Side-chain swaps in a minibinder against a DUF4476 domain-containing protein

The binder covered a surface of the DUF4476 domain-containing protein made up of a helical face, bearing both hydrophobic and polar side chains, and a neighbouring loop rich in serine and acidic residues. All structures and binding effects described here were predicted by computation rather than measured in a laboratory.

Target sequence: MKKFSILILLMLCPLASFAKGPNCYSWPMNMTLAWMKNENIVDIRKLDESKTKITQLVSEEIKKGVYTQIYNFVFYDTHGNSYQVITKSQASYEECSISDVNKYLISKSQVH

Starting binder, 88 residues: GALEAFKERNARKFYNLARAFGLSSTEELVEFMREFVAEEGLRLADFERREGVRAAIRRLYREEFGIDPSPDGENFLLEHAKFLVENQ

The two are predicted to dock like this:
């Protein structure tokens, strides 16, 4: 193949400036939902997944290729009640599931 | 044996998913997956076109949890099911 492929790779380098590390929200979200079910915090089948708010608060490389990531999740049920959970886990570009997921229920808010 | 080596290679995923499924041990996850493989009638050929197995895994998650699996969770359960079919 021709050397012109190298130029295309260089054009892609600026994309790394938008975020540190992988986007790994779904693993900690999945573990949090399972945890909430198992702890009887909420019937997760009544959550409206389309309303879930997901924010990556921290993504810090702690050793080569491994990031500590902190997520804020706000889950909403069909009645407007909300559940805020902060998660801490480690991830890499190769794999989002390289550590346990620490979960911290921050608040439960009932509407009406 | 082969199962113990597979469990050692995947110790974190075994631990996390056993807890997610509300199971008491990694051995219970293995038995849970043996039942899944048997109930779905999975054969080695099913892993050549993996979308059918992925659909079965998504159904399993929905029936057990009411949620969709993460990509990492789905991929691991696919790998686990394949391992069980290959190693009886």

At the start, the binder's first helix lay against target Trp27 and Met31, while its fifth helix and the preceding loop met target Asn30, Leu33, Cys96 and Ser97. Each mutant was made from the best design so far, called the working design, and compared with it. All swaps were in the binder.

1. Modelling suggested that phenylalanine in place of Leu17, with methionine in place of Arg62, hindered recognition of the target. Leu17, in the first helix, had rested against target Trp27, whereas Arg62, in the fourth, had no lasting contact. The mutant could not be placed reliably on the target. Crowding by the larger ring was plausible, but neither swap was tested alone.

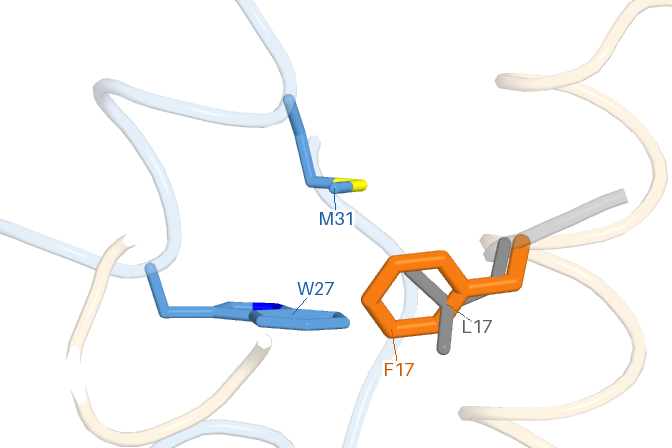
Phenylalanine in place of Leu17 near target Trp27 and Met31, with the old side chain gray, the new one orange and target residues blue. In every panel, a dashed line is a polar contact in that particular model; the discussion ignores those that don't recur across predictions.

2. Given asparagine in place of Gly22, the binder was predicted to bind far better. Glycine, in the loop after the first helix, had only grazed target Asn38. Asparagine packed against it, probably supplying a polar contact surface that glycine lacked. Although binder Lys13 lost its packing against target Glu95, this mutant became the working design.

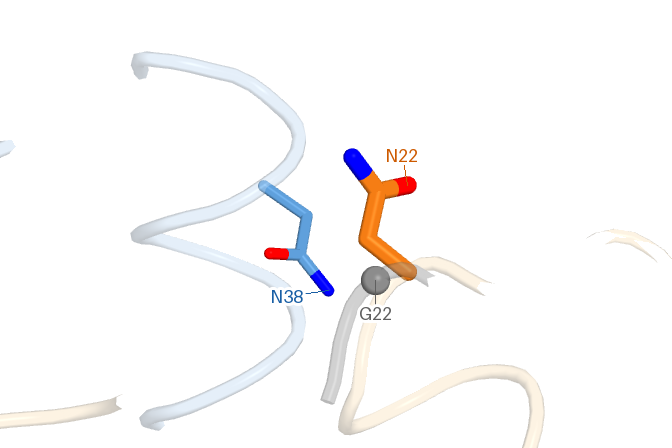
Asparagine in place of Gly22, beside target Asn38.

3. Versus the working design, the mutant with arginine in place of Asn22 was computed to bind far worse. Asparagine had nestled against target Asn38, but arginine gave no dependable arrangement of the complex. A long, positively charged side chain may have fitted poorly where a compact amide had served.

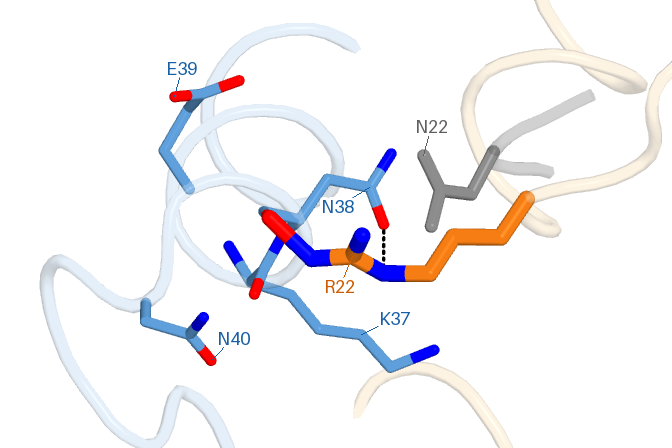
Arginine in place of Asn22, with target Lys37, Asn38, Glu39 and Asn40.

4. With tyrosine in place of Asp72, the complex was expected to form far less readily. Asp72, in the fifth helix, had touched target Trp27 and hydrogen-bonded to the backbone of target Cys96 and Ser97, as well as the Ser97 side chain. No convincing binding mode emerged for the mutant, presumably because a bulky ring could not reproduce the small carboxylate's bonds.

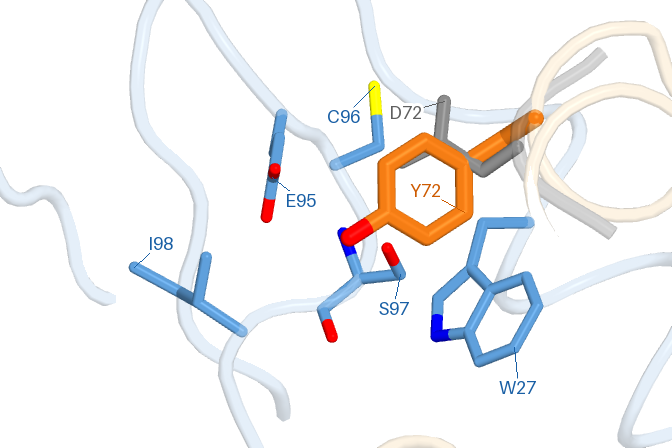
Tyrosine in place of Asp72, overlaid on the earlier design's pose near target Trp27, Cys96 and Ser97.

5. For predicted binding, lysine in place of Arg12 was strongly detrimental. The arginine, in the first helix, had lain along target Ile98 and Ser99, while the mutant's position on the target was uncertain. Keeping the positive charge was evidently insufficient, but the contacts did not explain so large an effect.

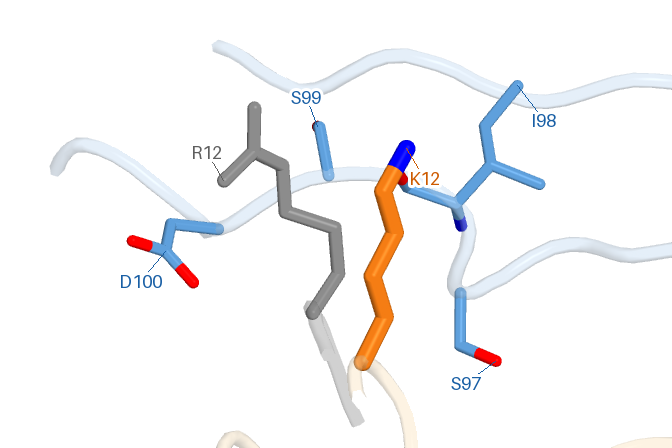
Lysine in place of Arg12, with target Ser97, Ile98, Ser99 and Asp100.

6. Arginine in place of Tyr61, when introduced into the working design, shifted modelled binding very unfavorably. The tyrosine had reached from the fourth helix to hydrogen-bond with target Asn30, and the mutant yielded no trustworthy complex. Arginine can also donate hydrogen bonds, so the rigid ring's placement of its hydroxyl may have mattered.

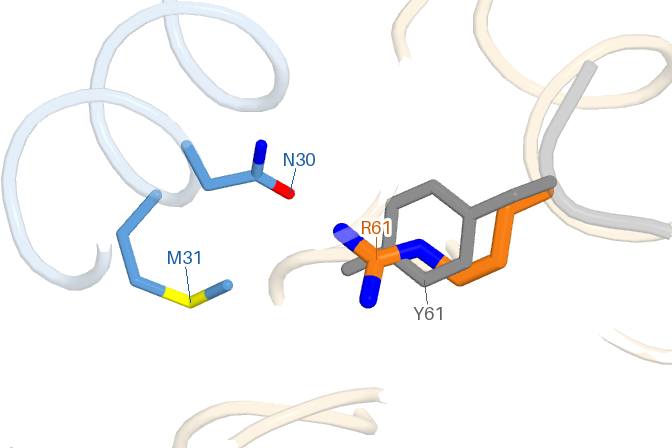
Arginine in place of Tyr61, overlaid on the earlier design's pose near target Asn30 and Met31.

7. Modelling suggested that serine in place of Asn22, with tyrosine in place of Glu64, greatly hindered recognition. Serine hydrogen-bonded to target Asn38 but lost asparagine's packing against it. In the fourth helix, Glu64 had only brushed target Lys37, and tyrosine stayed similarly loose against target Lys37 and Arg45. The lost packing was a likely cause, although the tyrosine could not be excluded.

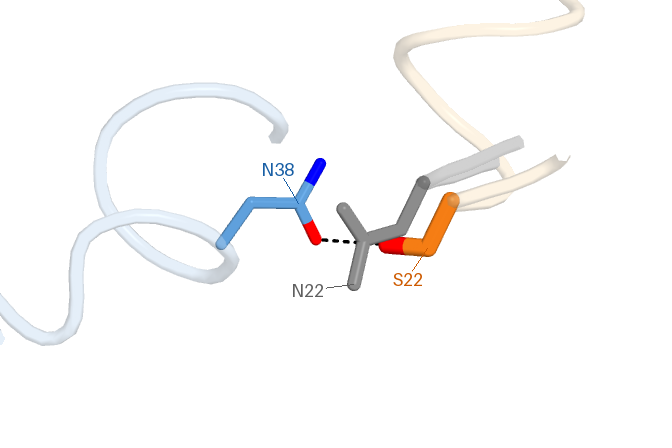
Serine in place of Asn22, beside target Asn38.

8. Given arginine in place of Tyr15 and glutamate in place of Arg19, the binder was expected to bind better. Both lay in the first helix. Position 15 exchanged packing against target Asp100 for a salt bridge, while position 19 kept its backbone hydrogen bond to target Asn38 and no longer held a positive charge near target Lys103. Better charge matching probably helped, and both swaps entered the working design.

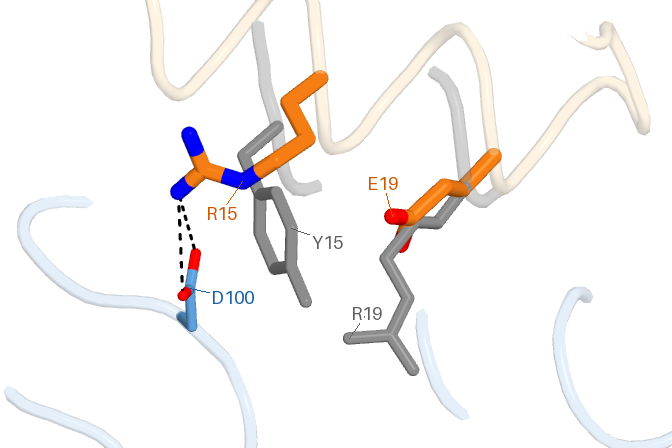
Arginine in place of Tyr15 and glutamate in place of Arg19, with target Asp100.

9. Versus the working design, the mutant with histidine in place of Asn16 and asparagine in place of Asp72 was predicted to bind far worse. Asn16, in the first helix, had touched target Trp27 and hydrogen-bonded to target Asp100. Neutralizing Asp72 might have eased repulsion from target Glu95, but might also have weakened its bonds to the target loop. The mutant had no reliable placement, and neither swap could be blamed separately.

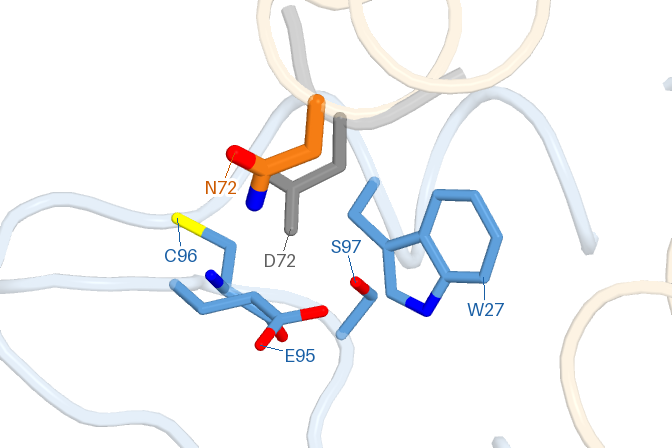
Asparagine in place of Asp72, overlaid on the earlier design's pose near target Trp27, Glu95, Cys96 and Ser97.

10. With valine in place of Phe65, the complex was predicted to form more readily. The phenylalanine, in the fourth helix, had spanned target Ala34, Lys37 and Ile44, whereas valine met only Ala34. Elsewhere, binder Arg12 gained contacts with target Ser97 and Asp100, and binder Asn16 with target Met31, although others were lost, including a salt bridge from binder Arg62 to target Glu49. The smaller side chain perhaps let the binder settle differently, and it was carried forward.

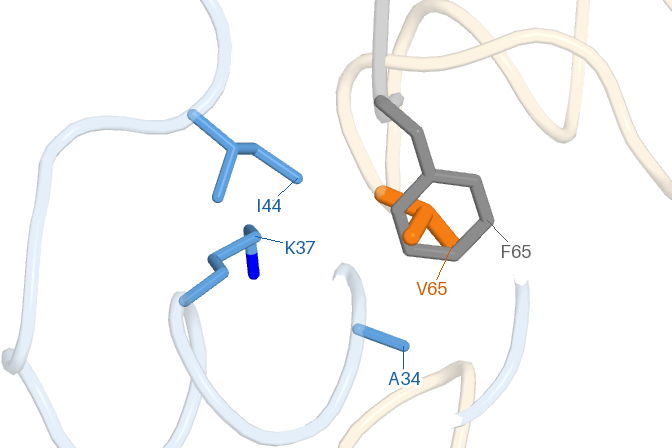
Valine in place of Phe65, with target Ala34, Lys37 and Ile44.

11. For computed binding, tyrosine in place of Gly73 was highly detrimental. Glycine, in the fifth helix, had scarcely reached target Trp27, and tyrosine pressed against both that residue and target Ser97. However, binder Asn16 lost its packing with target Trp27, and binder Ile67 with target Ile44. The added ring seemed to make its contacts at the expense of existing ones.

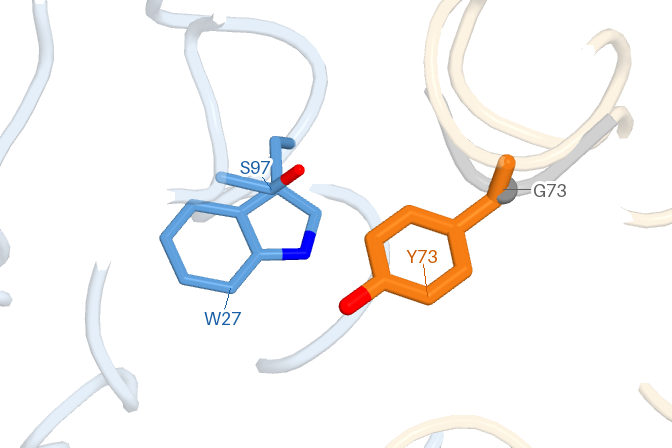
Tyrosine in place of Gly73, with target Trp27 and Ser97.

12. Tryptophan in place of Arg15 and aspartate in place of Glu64, when put into the working design, left predicted binding about where it was. Position 15 lost its salt bridge to target Asp100, but binder Arg12 formed one, possibly compensating. Position 64 kept its hydrogen bond to target Lys37, which used the binder's backbone and so needed no particular side chain. Neither swap was kept.

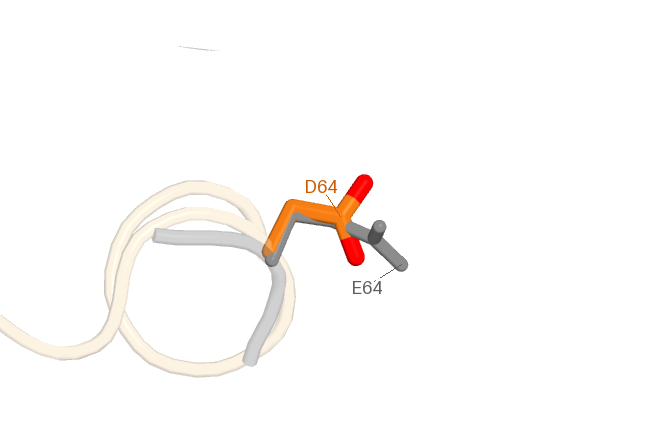
Aspartate in place of Glu64, with no target residue near enough to be drawn.

13. Modelling suggested that alanine in place of Arg15 had little effect on recognition. The salt bridge to target Asp100 again disappeared, while binder Ala20 gained contacts with target Met31 and Asn38. The bridge thus appeared dispensable, hinting that mutant 8 owed more to removing Tyr15 or changing position 19. The working design retained arginine.

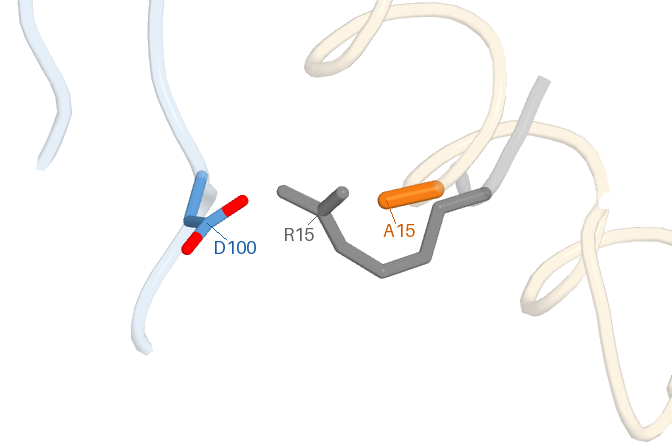
Alanine in place of Arg15, with target Asp100.

14. Given proline in place of Gly66, the binder was expected to bind about as well as before. This loop glycine had only skimmed target Arg45, whereas proline lay against target Lys37, Ile44 and Arg45. Its binder neighbour Ile67 lost contact with target Ile44, so gains and losses may have cancelled. Glycine stayed.

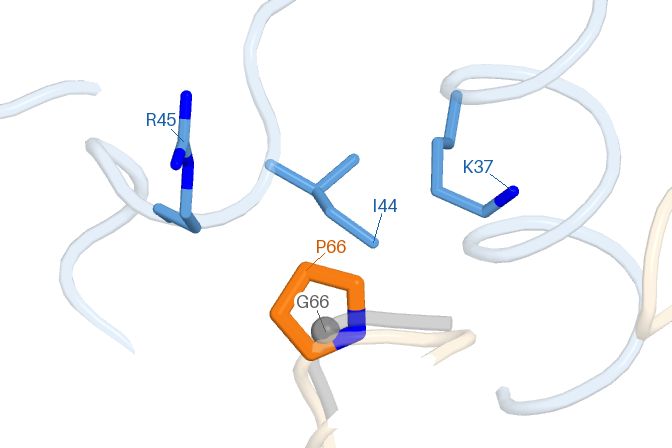
Proline in place of Gly66, with target Lys37, Ile44 and Arg45.

15. Versus the working design, the mutant with tryptophan in place of Asp72 was computed to bind worse. The indole covered target Trp27, Glu95, Cys96 and Ser97 but made none of aspartate's hydrogen bonds, and binder Ser70 lost its packing with target Ser26. As mutant 4 had suggested, aromatic bulk seemed a poor substitute for these polar bonds.

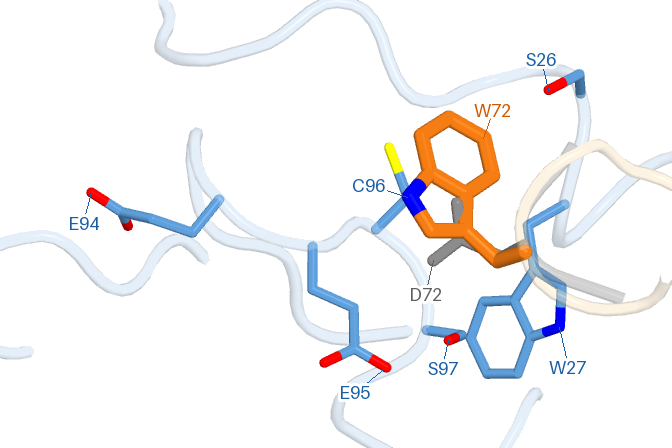
Tryptophan in place of Asp72, with target Ser26, Trp27 and Glu94 through Ser97.

16. With serine in place of Asn16, the complex was expected to form about as readily. Serine no longer reached target Met31, but preserved the packing with target Trp27 and the hydrogen bond to target Asp100. A smaller polar side chain apparently sufficed, though the swap was not adopted.

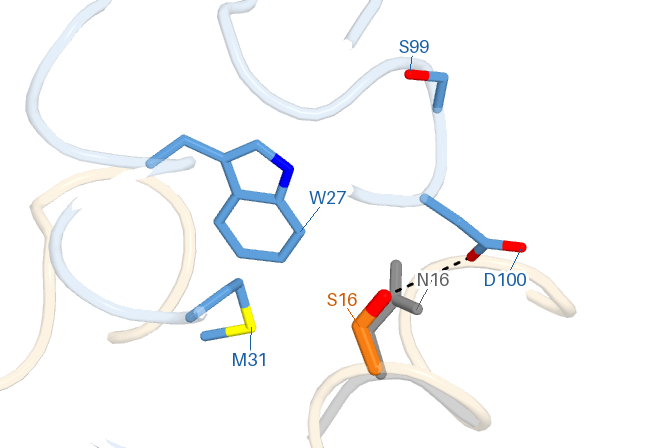
Serine in place of Asn16, with target Trp27, Met31, Ser99 and Asp100.

17. For predicted binding, tyrosine in place of both Ala20 and Arg62 was detrimental. Ala20, in the first helix, had lightly touched target Met31, Ala34 and Asn38. Its replacement packed against target Asn30, Met31 and Ala34, while binder Tyr61 lost its hold on Asn30 and binder Asn16 its contact with Met31. Position 62 made no persistent contact before or after, so crowding at position 20 was the likelier, though unproven, cause.

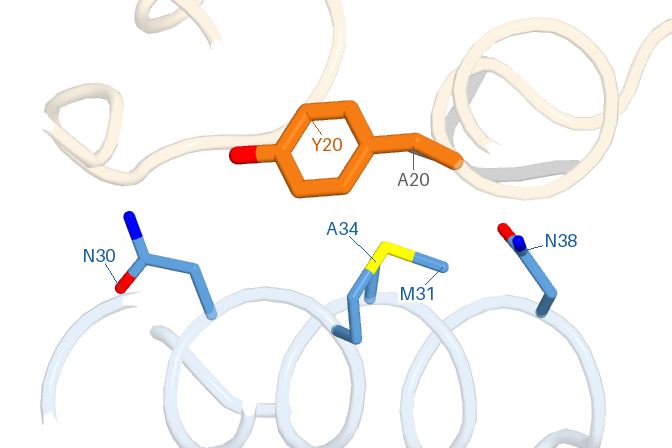
Tyrosine in place of Ala20, with target Asn30, Met31, Ala34 and Asn38.

18. Alanine in place of Arg12, when introduced into the working design, shifted modelled binding favorably. Arginine had hydrogen-bonded to the backbone of target Ser97 and Ile98 and lain along target Ile98 through Asp100, whereas alanine touched only Ser99. Binder Asn16 traded its bond to target Asp100 for bonds to the backbone of target Ser99 and Val101, and binder Ala20 packed against target Met31. A short side chain may have allowed a closer fit than arginine or lysine, and the swap was kept.

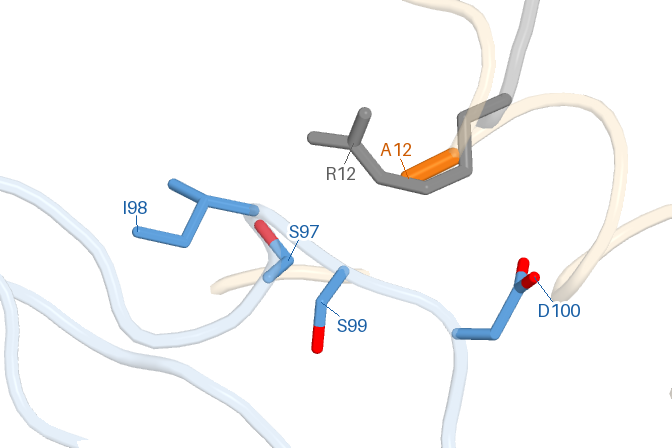
Alanine in place of Arg12, with target Ser97, Ile98, Ser99 and Asp100.

Mutant 18 was the best design overall and was predicted to bind far better than the start. It carried Ala12, Arg15, Glu19, Asn22 and Val65, and in its confidently modelled interface Glu19 formed a salt bridge with target Lys103.

Final sequence: GALEAFKERNAAKFRNLAEAFNLSSTEELVEFMREFVAEEGLRLADFERREGVRAAIRRLYREEVGIDPSPDGENFLLEHAKFLVENQ

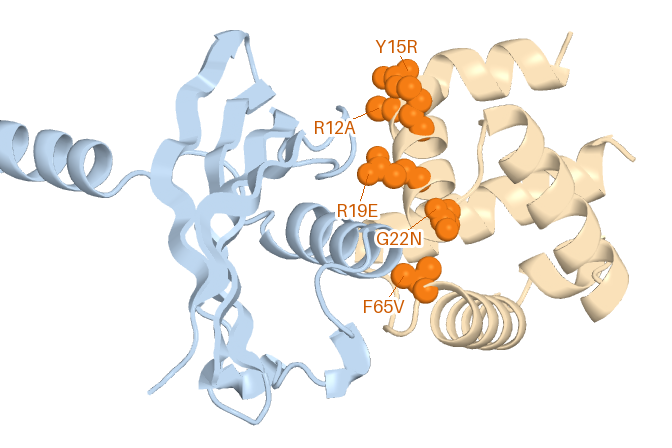
The whole final complex, with the target pale blue, the binder pale orange and side chains that differ from the start as orange spheres.

Against this target, the predictions favored compact polar side chains at key binder positions: aspartate at 72 to bond with target Cys96 and Ser97, asparagine at 22 against target Asn38, and asparagine or serine at 16 beside target Trp27. They also favored keeping tyrosine at 61 for target Asn30 and, less certainly, leucine at 17 for target Trp27. Small side chains suited positions 12 and 65. Glutamate at 19 matched the charge of target Lys103, although it was never tested alone, and position 15 tolerated arginine, tryptophan or alanine.

The predictions disfavored aromatic bulk at binder positions 72 and 73, and probably 20, along with lysine at 12 and arginine at 22 or 61. A larger side chain often touched more of the target, but brought no predicted gain when it displaced contacts that its neighbours already made.